The target is a core-binding (CB) domain-containing protein from Gammaproteobacteria, represented by a sequence that may be a single domain of it. The site considered here is largely helical and mixes hydrophobic side chains with polar and acidic ones. The binder is a nanobody of 114 residues, with both chains numbered sequentially rather than by an antibody scheme. All structures and outcomes below are computational predictions, untested by experiment.

Target sequence: MSTSSFLESIRHILRTKHYSIQTEKAYLLWIKRFIIFNQKRHPKDMGEEEASNYLTYLAVNRNVTSSTQNLALCAIVFMYKHVCERELIPS

Starting nanobody sequence: QVQLVESGGGLVQVGGSLRLSCVVSGSFFIFATVGWYRQAPGKRREMVADISNQGTTNYAGSVKGRFTISRDNAKKTSYLQMNNVKPEDTGVYYCRLTFLSEYWGQGTQVTVSS

This is the structural model for those sequences.
């Protein structure tokens, strides 16, 4: 599956859940950047280590604000919860 | 892998205080939400408190004003300060860590005696 096709699937889920257009654009941007940072590996083949490394890179190497880093965090969590079918709820 | 180790449980008198700790092995602690849950015999595990990666706290109504959750990101540790404990606070207290998945500790027993 191409990155473009995968991002379109995420866009459809965001629209179905009635996220704002601004949130949709931001989430898609950060998800794309996360994938590219990890050599275009499919998110199903990545996990907490890759997400932690990317978020650390944003803070340490790119000096993003804490609010920007948290936006990236939220986007990555959303992708795994709703697209890669990971459960974030106790069981 | 990720391990969560709770400590600080034990016997405490009604009205007393106790401090629980949860030490986490894992580099992603700073991005995760930490929660404390408890389970009394024959009851469901219930949320007590949680604290987000940004420090936002939530408490169950039954403990609000008596318990305080905190975190120390440098030590990868969460604390639950239990003040003015009541008999109904008796149970096994579990630490929960949530990032992309959830992880649970083994639990620590708290027993409130009169």
């Amino acid at each position: 599956m191409s990155t473009s096709s995968f991002l379109e699937s995420i866009r459809h889920i965001l629209r179905t859940k009635h996220y704002s257009i601004q949130t949709e654009k931001a989430y898609l941007l950060w998800i794309k950047r996360f994938i590219i940072f990890n050599q275009k590996r499919h998110p199903k083949d990545m996990g907490e280590e890759e997400a932690s490394n990317y978020l650390t890179y944003l803070a340490v190497n790119r000096n993003v604000t804490s609010s920007t880093q948290n936006l990236a965090l939220c986007a990555i969590v959303f992708m795994y919860k709703h697209v890669c079918e990971r459960e974030l709820i106790p069981s | 892998q990720v391990q969560l180790v709770e400590s600080g449980g034990g016997l405490v008198q009604v009205g007393g205080s106790l401090r629980l700790s949860c030490v986490v092995s894992g580099s992603f602690f700073i991005f995760a939400t930490v929660g404390w849950y408890r389970q009394a015999p024959g009851k469901r595990r219930e949320m007590v408190a949680d604290i987000s990666n940004q420090g936002t706290t939530n408490y169950a109504g039954s403990v609000k004003g008596r318990f305080t959750i905190s975190r120390d990101n440098a030590k990868k540790t969460s604390y639950l300060q239990m003040n003015n404990v009541k008999p109904e606070d008796t149970g096994v207290y579990y630490c929960r860590l949530t990032f992309l998945s959830e992880y649970w500790g083994q639990g620590t027993q708290v027993t409130v005696s009169s």

In the starting complex, the nanobody's CDR1 sets Phe28 against target Glu48, and Phe31 against Ser52, Leu55 and Leu73. In CDR2, Asn53 and Gln54 hydrogen bond to target Asn70. CDR3 places Phe99 and Leu100 on a surface that includes target Val77, while Ser101 and Tyr103 hydrogen bond to Glu48. Each design is built from, and compared with, the best one so far, called the template. Mutated residues always belong to the nanobody, and the residues they contact to the target.

The first design, Asn53 to Trp, is predicted to be advantageous. Asparagine offers only a hydrogen bond to Asn70, whereas tryptophan keeps such a bond and also lies against Gln69, Asn70 and Leu73. The indole probably suits this spot because it combines a hydrogen bond donor with a broad nonpolar face. This design becomes the template.

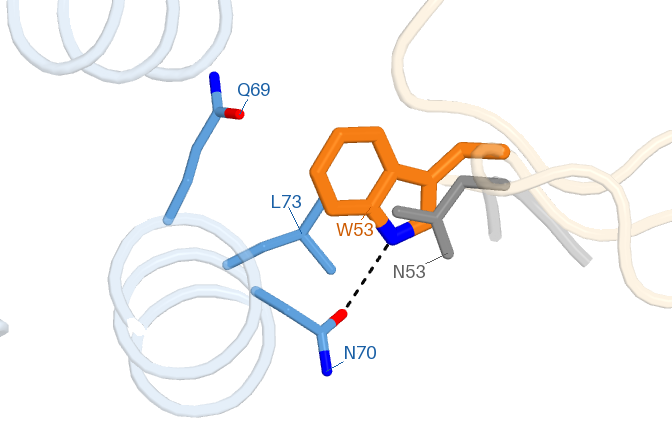
Asn53 to Trp beside Gln69, Asn70 and Leu73, with the old side chain gray, the new one orange and target residues blue. Each close-up shows one of several predicted models, with close polar atoms joined by dashes; a bond that most other predictions lack is treated as absent in the text.

Combining Phe31 to Ser with Leu100 to Ile is predicted to be severely damaging, and the model cannot place the nanobody reliably. Serine lacks the ring that covers Leu55 and Leu73, and isoleucine branches closer to the backbone than the leucine fitted against Gly47, Glu48, Val77 and Tyr80. Either could be responsible, and neither is kept.

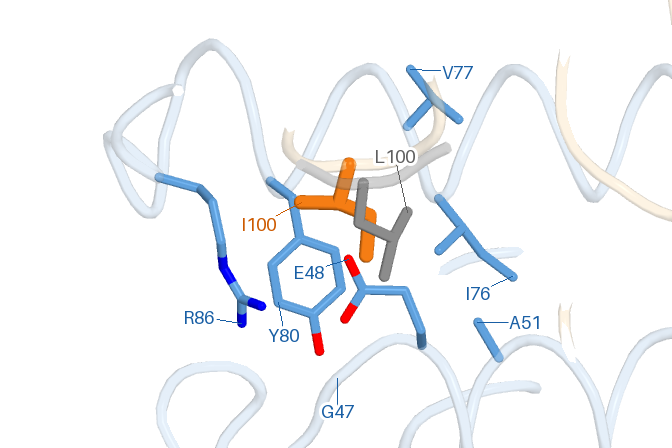
Leu100 to Ile, overlaid on the template pose near Gly47, Val77 and Tyr80.

Glu102 to Arg together with Tyr103 to Asp comes out far behind in the prediction, with no dependable binding mode. Glu102 only grazes Leu88, Ile89 and Pro90, but Tyr103 rests on Glu48 and hydrogen bonds to it. Aspartate would bring a negative charge toward that glutamate, a plausible penalty, although the charge reversal at 102 may also matter.

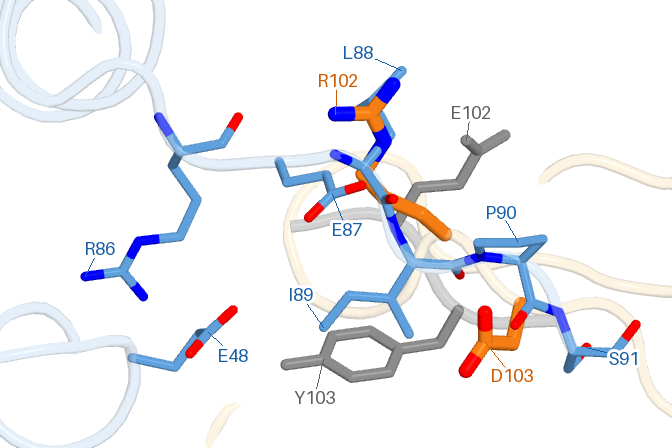
Glu102 to Arg and Tyr103 to Asp, overlaid on the template pose near Glu48, Leu88, Ile89 and Pro90.

The pairing of Phe31 to Tyr with Thr98 to Ser is predicted to stabilize the complex. Tyrosine preserves the packing on Ser52, Leu55 and Leu73, and adds hydrogen bonds to Gln69 and to both the side chain and backbone of Thr56. Leu100 also picks up a contact with Ala51. Residue 98 makes no persistent contact in either form, so the new hydroxyl at 31 is the likelier explanation, though it is not tested alone. Both mutations enter the template.

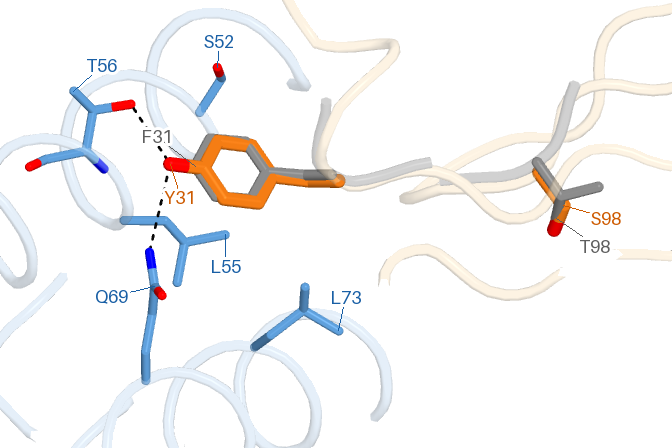
Phe31 to Tyr and Thr98 to Ser, shown with Ser52, Leu55, Thr56, Gln69 and Leu73.

A design carrying Phe28 to Trp and Thr33 to Arg comes out ahead in the prediction. The larger ring at 28 extends from Glu48 to Glu49, presumably lying along the nonpolar stems of these glutamates. Neither threonine nor arginine at 33 touches the target steadily, yet a positive charge could complement this acidic region from a distance. Their contributions cannot be separated, and both are carried forward.

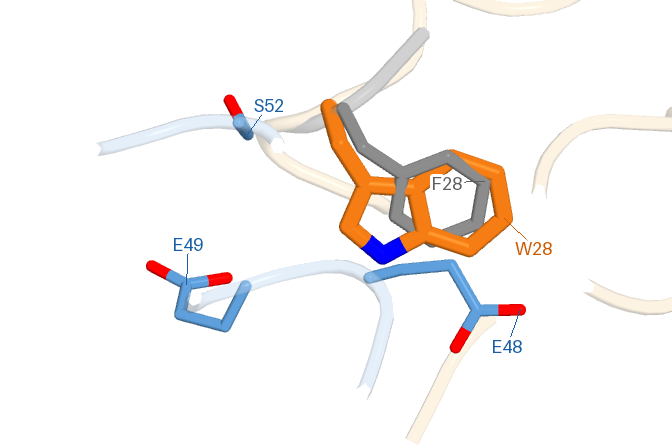
Phe28 to Trp beside Glu48, Glu49 and Ser52.

Mutating Phe99 to Tyr and Tyr103 to Ser is predicted to be strongly deleterious, leaving the nanobody's position uncertain. In the template, Phe99 sits among Glu48, Ala51, Leu55, Leu73 and Val77, a mostly nonpolar setting where a hydroxyl may find no partner. Serine at 103 also gives up the ring that lies against Glu48.

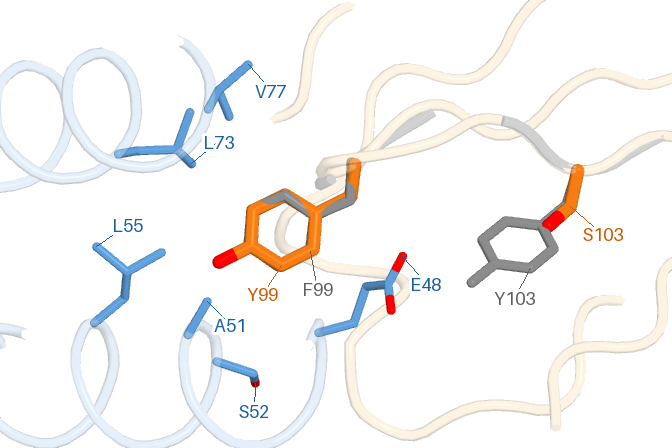
Phe99 to Tyr and Tyr103 to Ser, overlaid on the template pose near Glu48, Leu55, Leu73 and Val77.

On its own, Leu100 to Gln is predicted to be very harmful, and no credible complex emerges. Leucine fits against Gly47, Glu48, Val77 and Tyr80. Glutamine is of similar size, so the likely difficulty is burying a polar amide where a hydrocarbon side chain sits well.

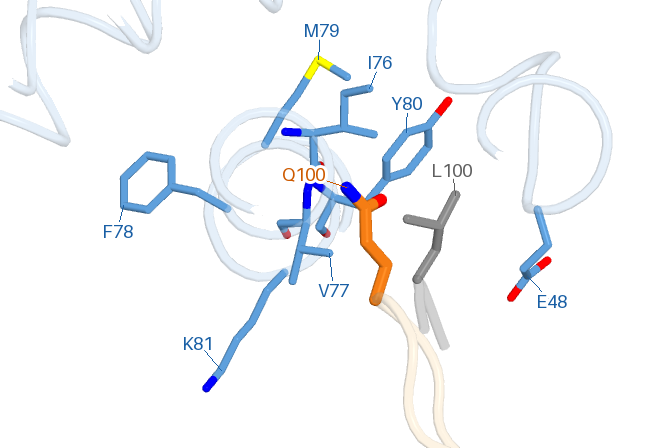
Leu100 to Gln, overlaid on the template pose near Glu48, Val77 and Tyr80.

Tyr31 to Leu, accompanied by the reversion of Trp53 to Asn, is predicted to destabilize the complex greatly. The model settles on no reliable arrangement. Leucine cannot reproduce the hydrogen bonds to Thr56 and Gln69, and the two mutations together remove both of these aromatic rings from Leu73.

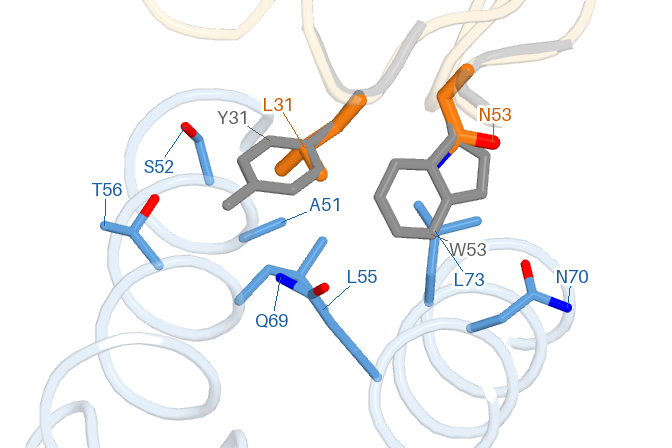
Tyr31 to Leu and Trp53 to Asn, overlaid on the template pose near Thr56, Gln69, Asn70 and Leu73.

When Trp53 to Asn is instead paired with Phe99 to Trp, the design falls far behind in the prediction. Asn53 makes no lasting contact. Trp99 retains Glu48, Ala51 and Leu55 and reaches Ser52, but loses Leu73 and Val77, while the unchanged Tyr31 loses its hydrogen bonds to Thr56 and Gln69. An oversized ring at 99 may disturb the neighboring loops, though the loss of Trp53 could do so too.

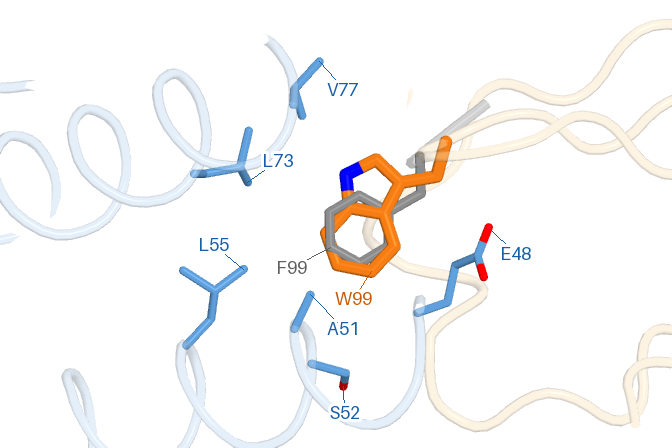
Phe99 to Trp among Glu48, Ala51, Ser52, Leu55, Leu73 and Val77.

Replacing Trp28 with Arg and Trp53 with Leu is predicted to be highly damaging, and the docking becomes uncertain. Arginine might seem a natural partner for Glu48 and Glu49, but it sacrifices the broad ring that rests on them. Leucine at 53 offers less surface and no side-chain donor for Asn70. Any charge attraction appears insufficient to offset these losses.

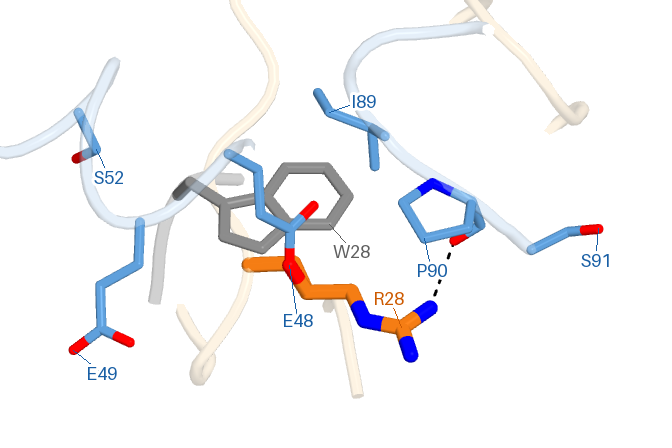
Trp28 to Arg near Glu48, Glu49 and Ser52.

Phe99 to Leu with Ser101 to Gly is predicted to be markedly deleterious. The nanobody shifts, Leu99 only brushes Leu73 and Val77, and the backbone hydrogen bond from 101 to Glu48 disappears. Glycine could in principle form that bond, so its loss suggests a displaced loop, whether through poorer filling at 99 or greater flexibility at 101.

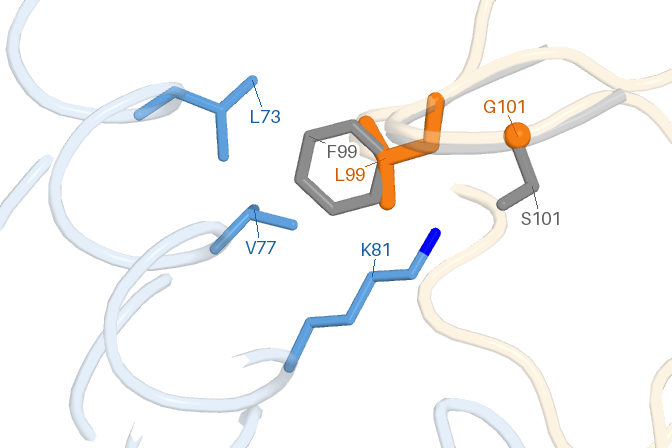
Phe99 to Leu and Ser101 to Gly near Leu73, Val77 and Lys81, with the template overlaid on the new pose.

The prediction places Tyr31 to Asn with Ser101 to Ala far behind the template. The nanobody adopts a different pose, in which Asn31 hydrogen bonds to the backbones of Met46 and Glu48 instead of occupying the tyrosine's place by Leu55 and Thr56. Ala101 has no steady partner. The new bonds apparently do not compensate for the original interface.

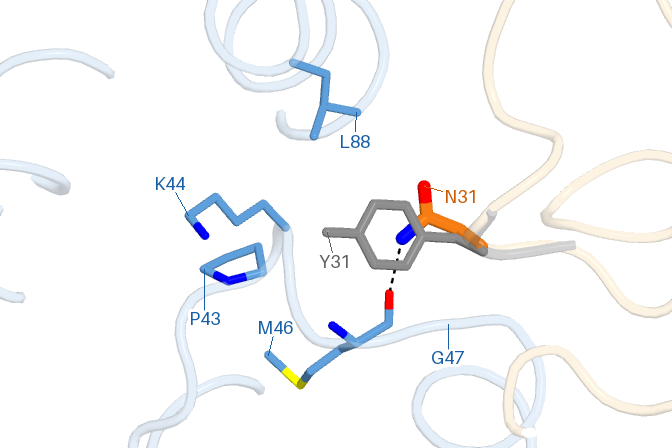
Tyr31 to Asn near Met46 and Gly47, with the template overlaid on the new pose.

The single mutation Tyr31 to Arg is predicted to destabilize the complex severely, with no trustworthy pose remaining. Arginine is long and can donate hydrogen bonds, but a flexible, charged side chain is probably a poor substitute for a ring over Leu55 and Leu73.

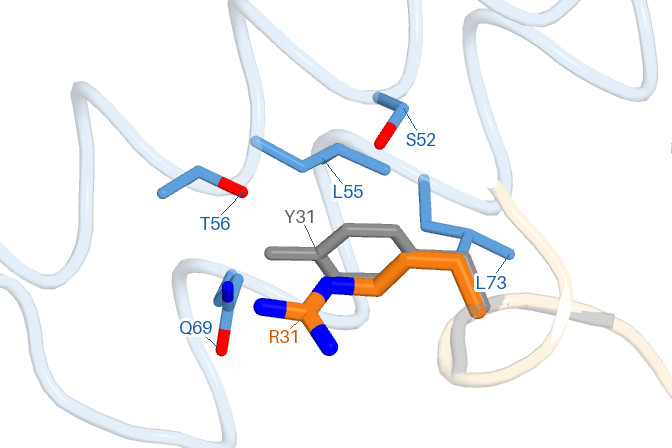
Tyr31 to Arg, overlaid on the template pose near Leu55, Thr56, Gln69 and Leu73.

For Ser27 to Asn with Tyr31 to Gln, the predicted effect is very harmful, and the nanobody again has no well-defined placement. Ser27 hydrogen bonds to Glu49 in the template, and a longer side chain may spoil that geometry. Glutamine, like arginine, offers polar groups at 31 without the aromatic surface.

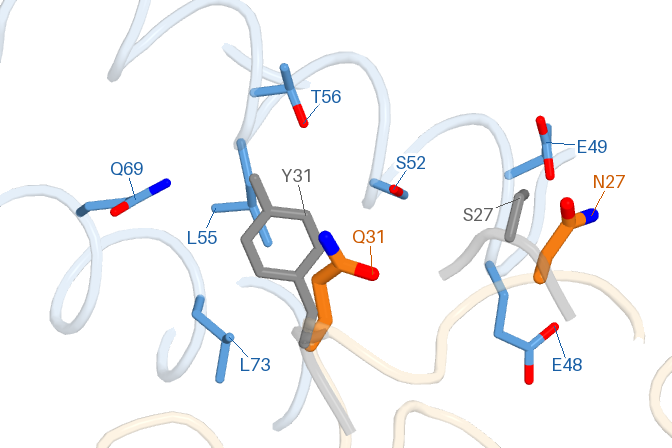
Ser27 to Asn and Tyr31 to Gln, overlaid on the template pose near Glu49, Leu55, Thr56 and Gln69.

Taken alone, Tyr31 to Asn is predicted to be strongly deleterious. The pose changes, and Asn31 once more trades the tyrosine's contacts for hydrogen bonds to the backbones of Met46 and Glu48. This mutation is therefore sufficient for a large setback, without the earlier alanine at 101.

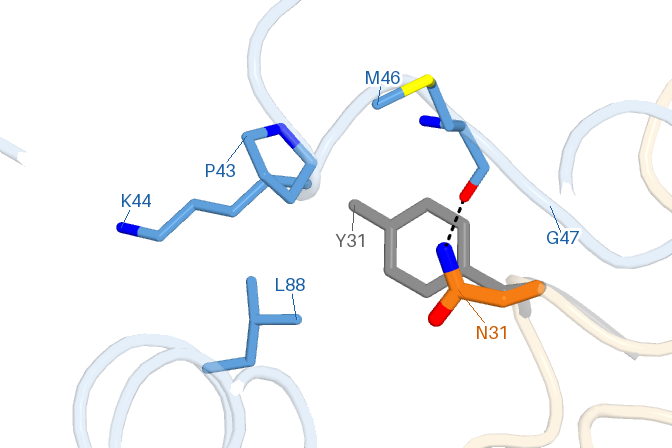
Tyr31 to Asn beside Lys44, Met46 and Gly47, with the template overlaid on the new pose.

Introducing Tyr31 to Val and Leu100 to Val is predicted to be severely damaging, and the model finds no convincing complex. Both positions are now hydrophobic but short. Valine probably cannot span Leu55 and Leu73 from 31, or match the reach of leucine toward Val77 and Tyr80 from 100.

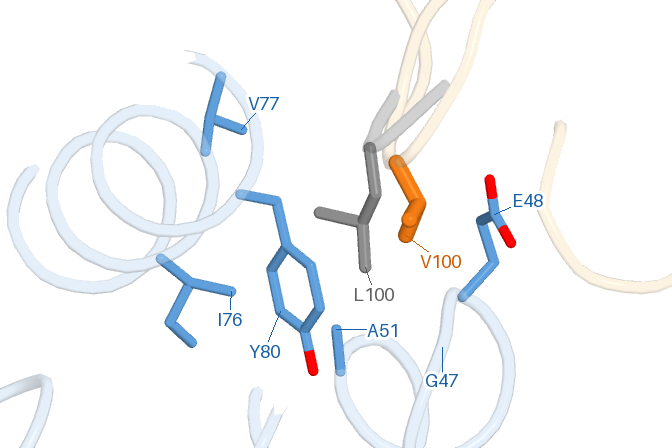
Leu100 to Val, overlaid on the template pose near Gly47, Val77 and Tyr80.

Tyr31 to Val with Leu100 to Phe also comes out far behind in the prediction, without a reliable pose. Extra bulk by Val77 and Tyr80 does not rescue a design lacking the ring and hydroxyl at 31. Whether phenylalanine is itself unfavorable cannot be read from this pair.

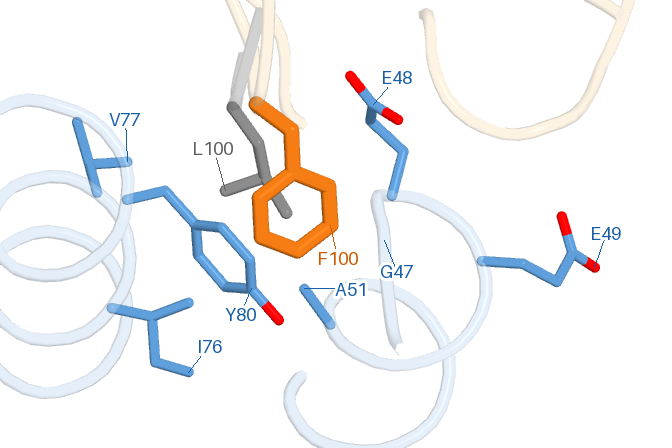
Leu100 to Phe, overlaid on the template pose near Gly47, Glu48, Val77 and Tyr80.

The combination of Gln54 to Lys and Phe99 to Val is predicted to destabilize the complex greatly, leaving its geometry unresolved. Lysine puts a charge where glutamine lies against Asn70. Valine would likely leave much of the space between Ala51, Leu55, Leu73 and Val77 empty.

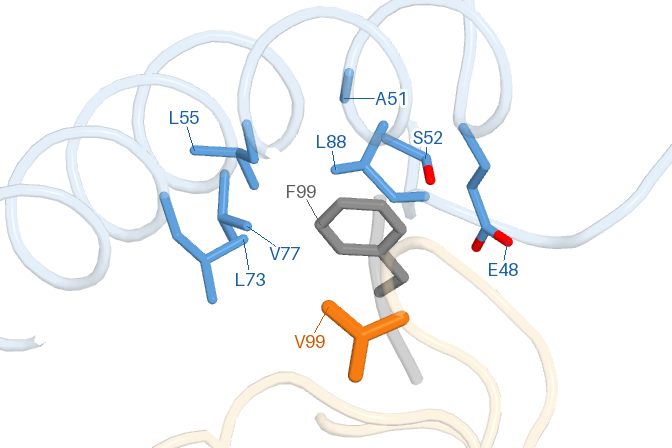
Phe99 to Val near Ala51, Leu55, Leu73 and Val77.

Leu100 to Phe alongside Ser101 to Gly is predicted to be highly harmful, and no pose is well supported even with Tyr31 present. The ring may crowd the space between Gly47, Val77 and Tyr80, or glycine may loosen the backbone that hydrogen bonds to Glu48. The template is retained.

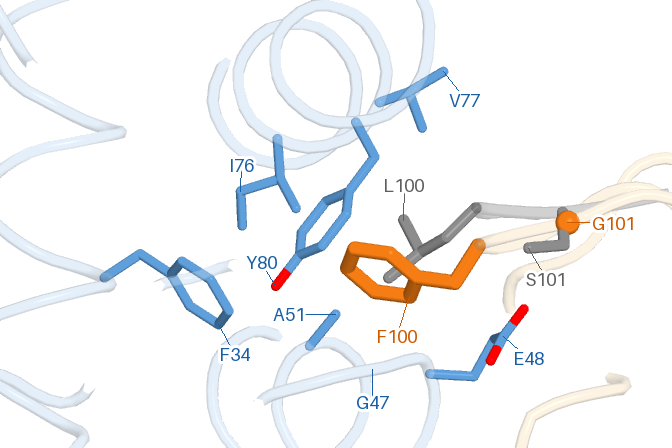
Leu100 to Phe and Ser101 to Gly, overlaid on the template pose near Gly47, Glu48, Val77 and Tyr80.

The best design overall is thus the fifth, which carries Phe28 to Trp, Phe31 to Tyr, Thr33 to Arg, Asn53 to Trp and Thr98 to Ser. It comes out far ahead of the starting nanobody in the prediction, and its interface is modelled with confidence.

Final nanobody sequence: QVQLVESGGGLVQVGGSLRLSCVVSGSWFIYARVGWYRQAPGKRREMVADISWQGTTNYAGSVKGRFTISRDNAKKTSYLQMNNVKPEDTGVYYCRLSFLSEYWGQGTQVTVSS

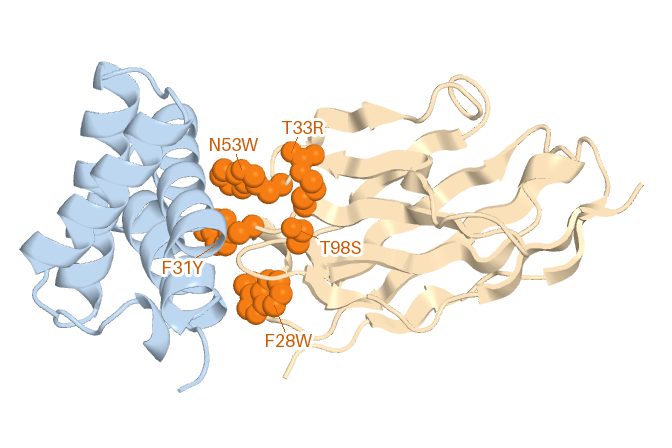
The final complex, with the target pale blue, the nanobody pale orange and side chains that differ from the start as orange spheres.

For this target, the predictions favor a binder that covers Leu55, Leu73 and Val77 with closely fitted nonpolar surface and hydrogen bonds to the polar rim. Nanobody position 31 is best served by tyrosine, whose ring packs while its hydroxyl can reach Thr56 and Gln69, and position 53 by tryptophan, which bridges Asn70 and Leu73. Phenylalanine at 99 and leucine at 100 complete the hydrophobic center. Around target Glu48 and Glu49, the preferred arrangement has aromatic rings at 28 and 103, with hydrogen bonds from Ser27, Tyr103 and the backbone of Ser101.

The predictions argue most directly against asparagine or arginine at 31 and glutamine at 100. Other nonaromatic residues at 31, changes of size or shape at 99 and 100, glycine at 101 and loss of the rings at 28, 53 or 103 also seem best avoided, although that evidence comes largely from paired mutations.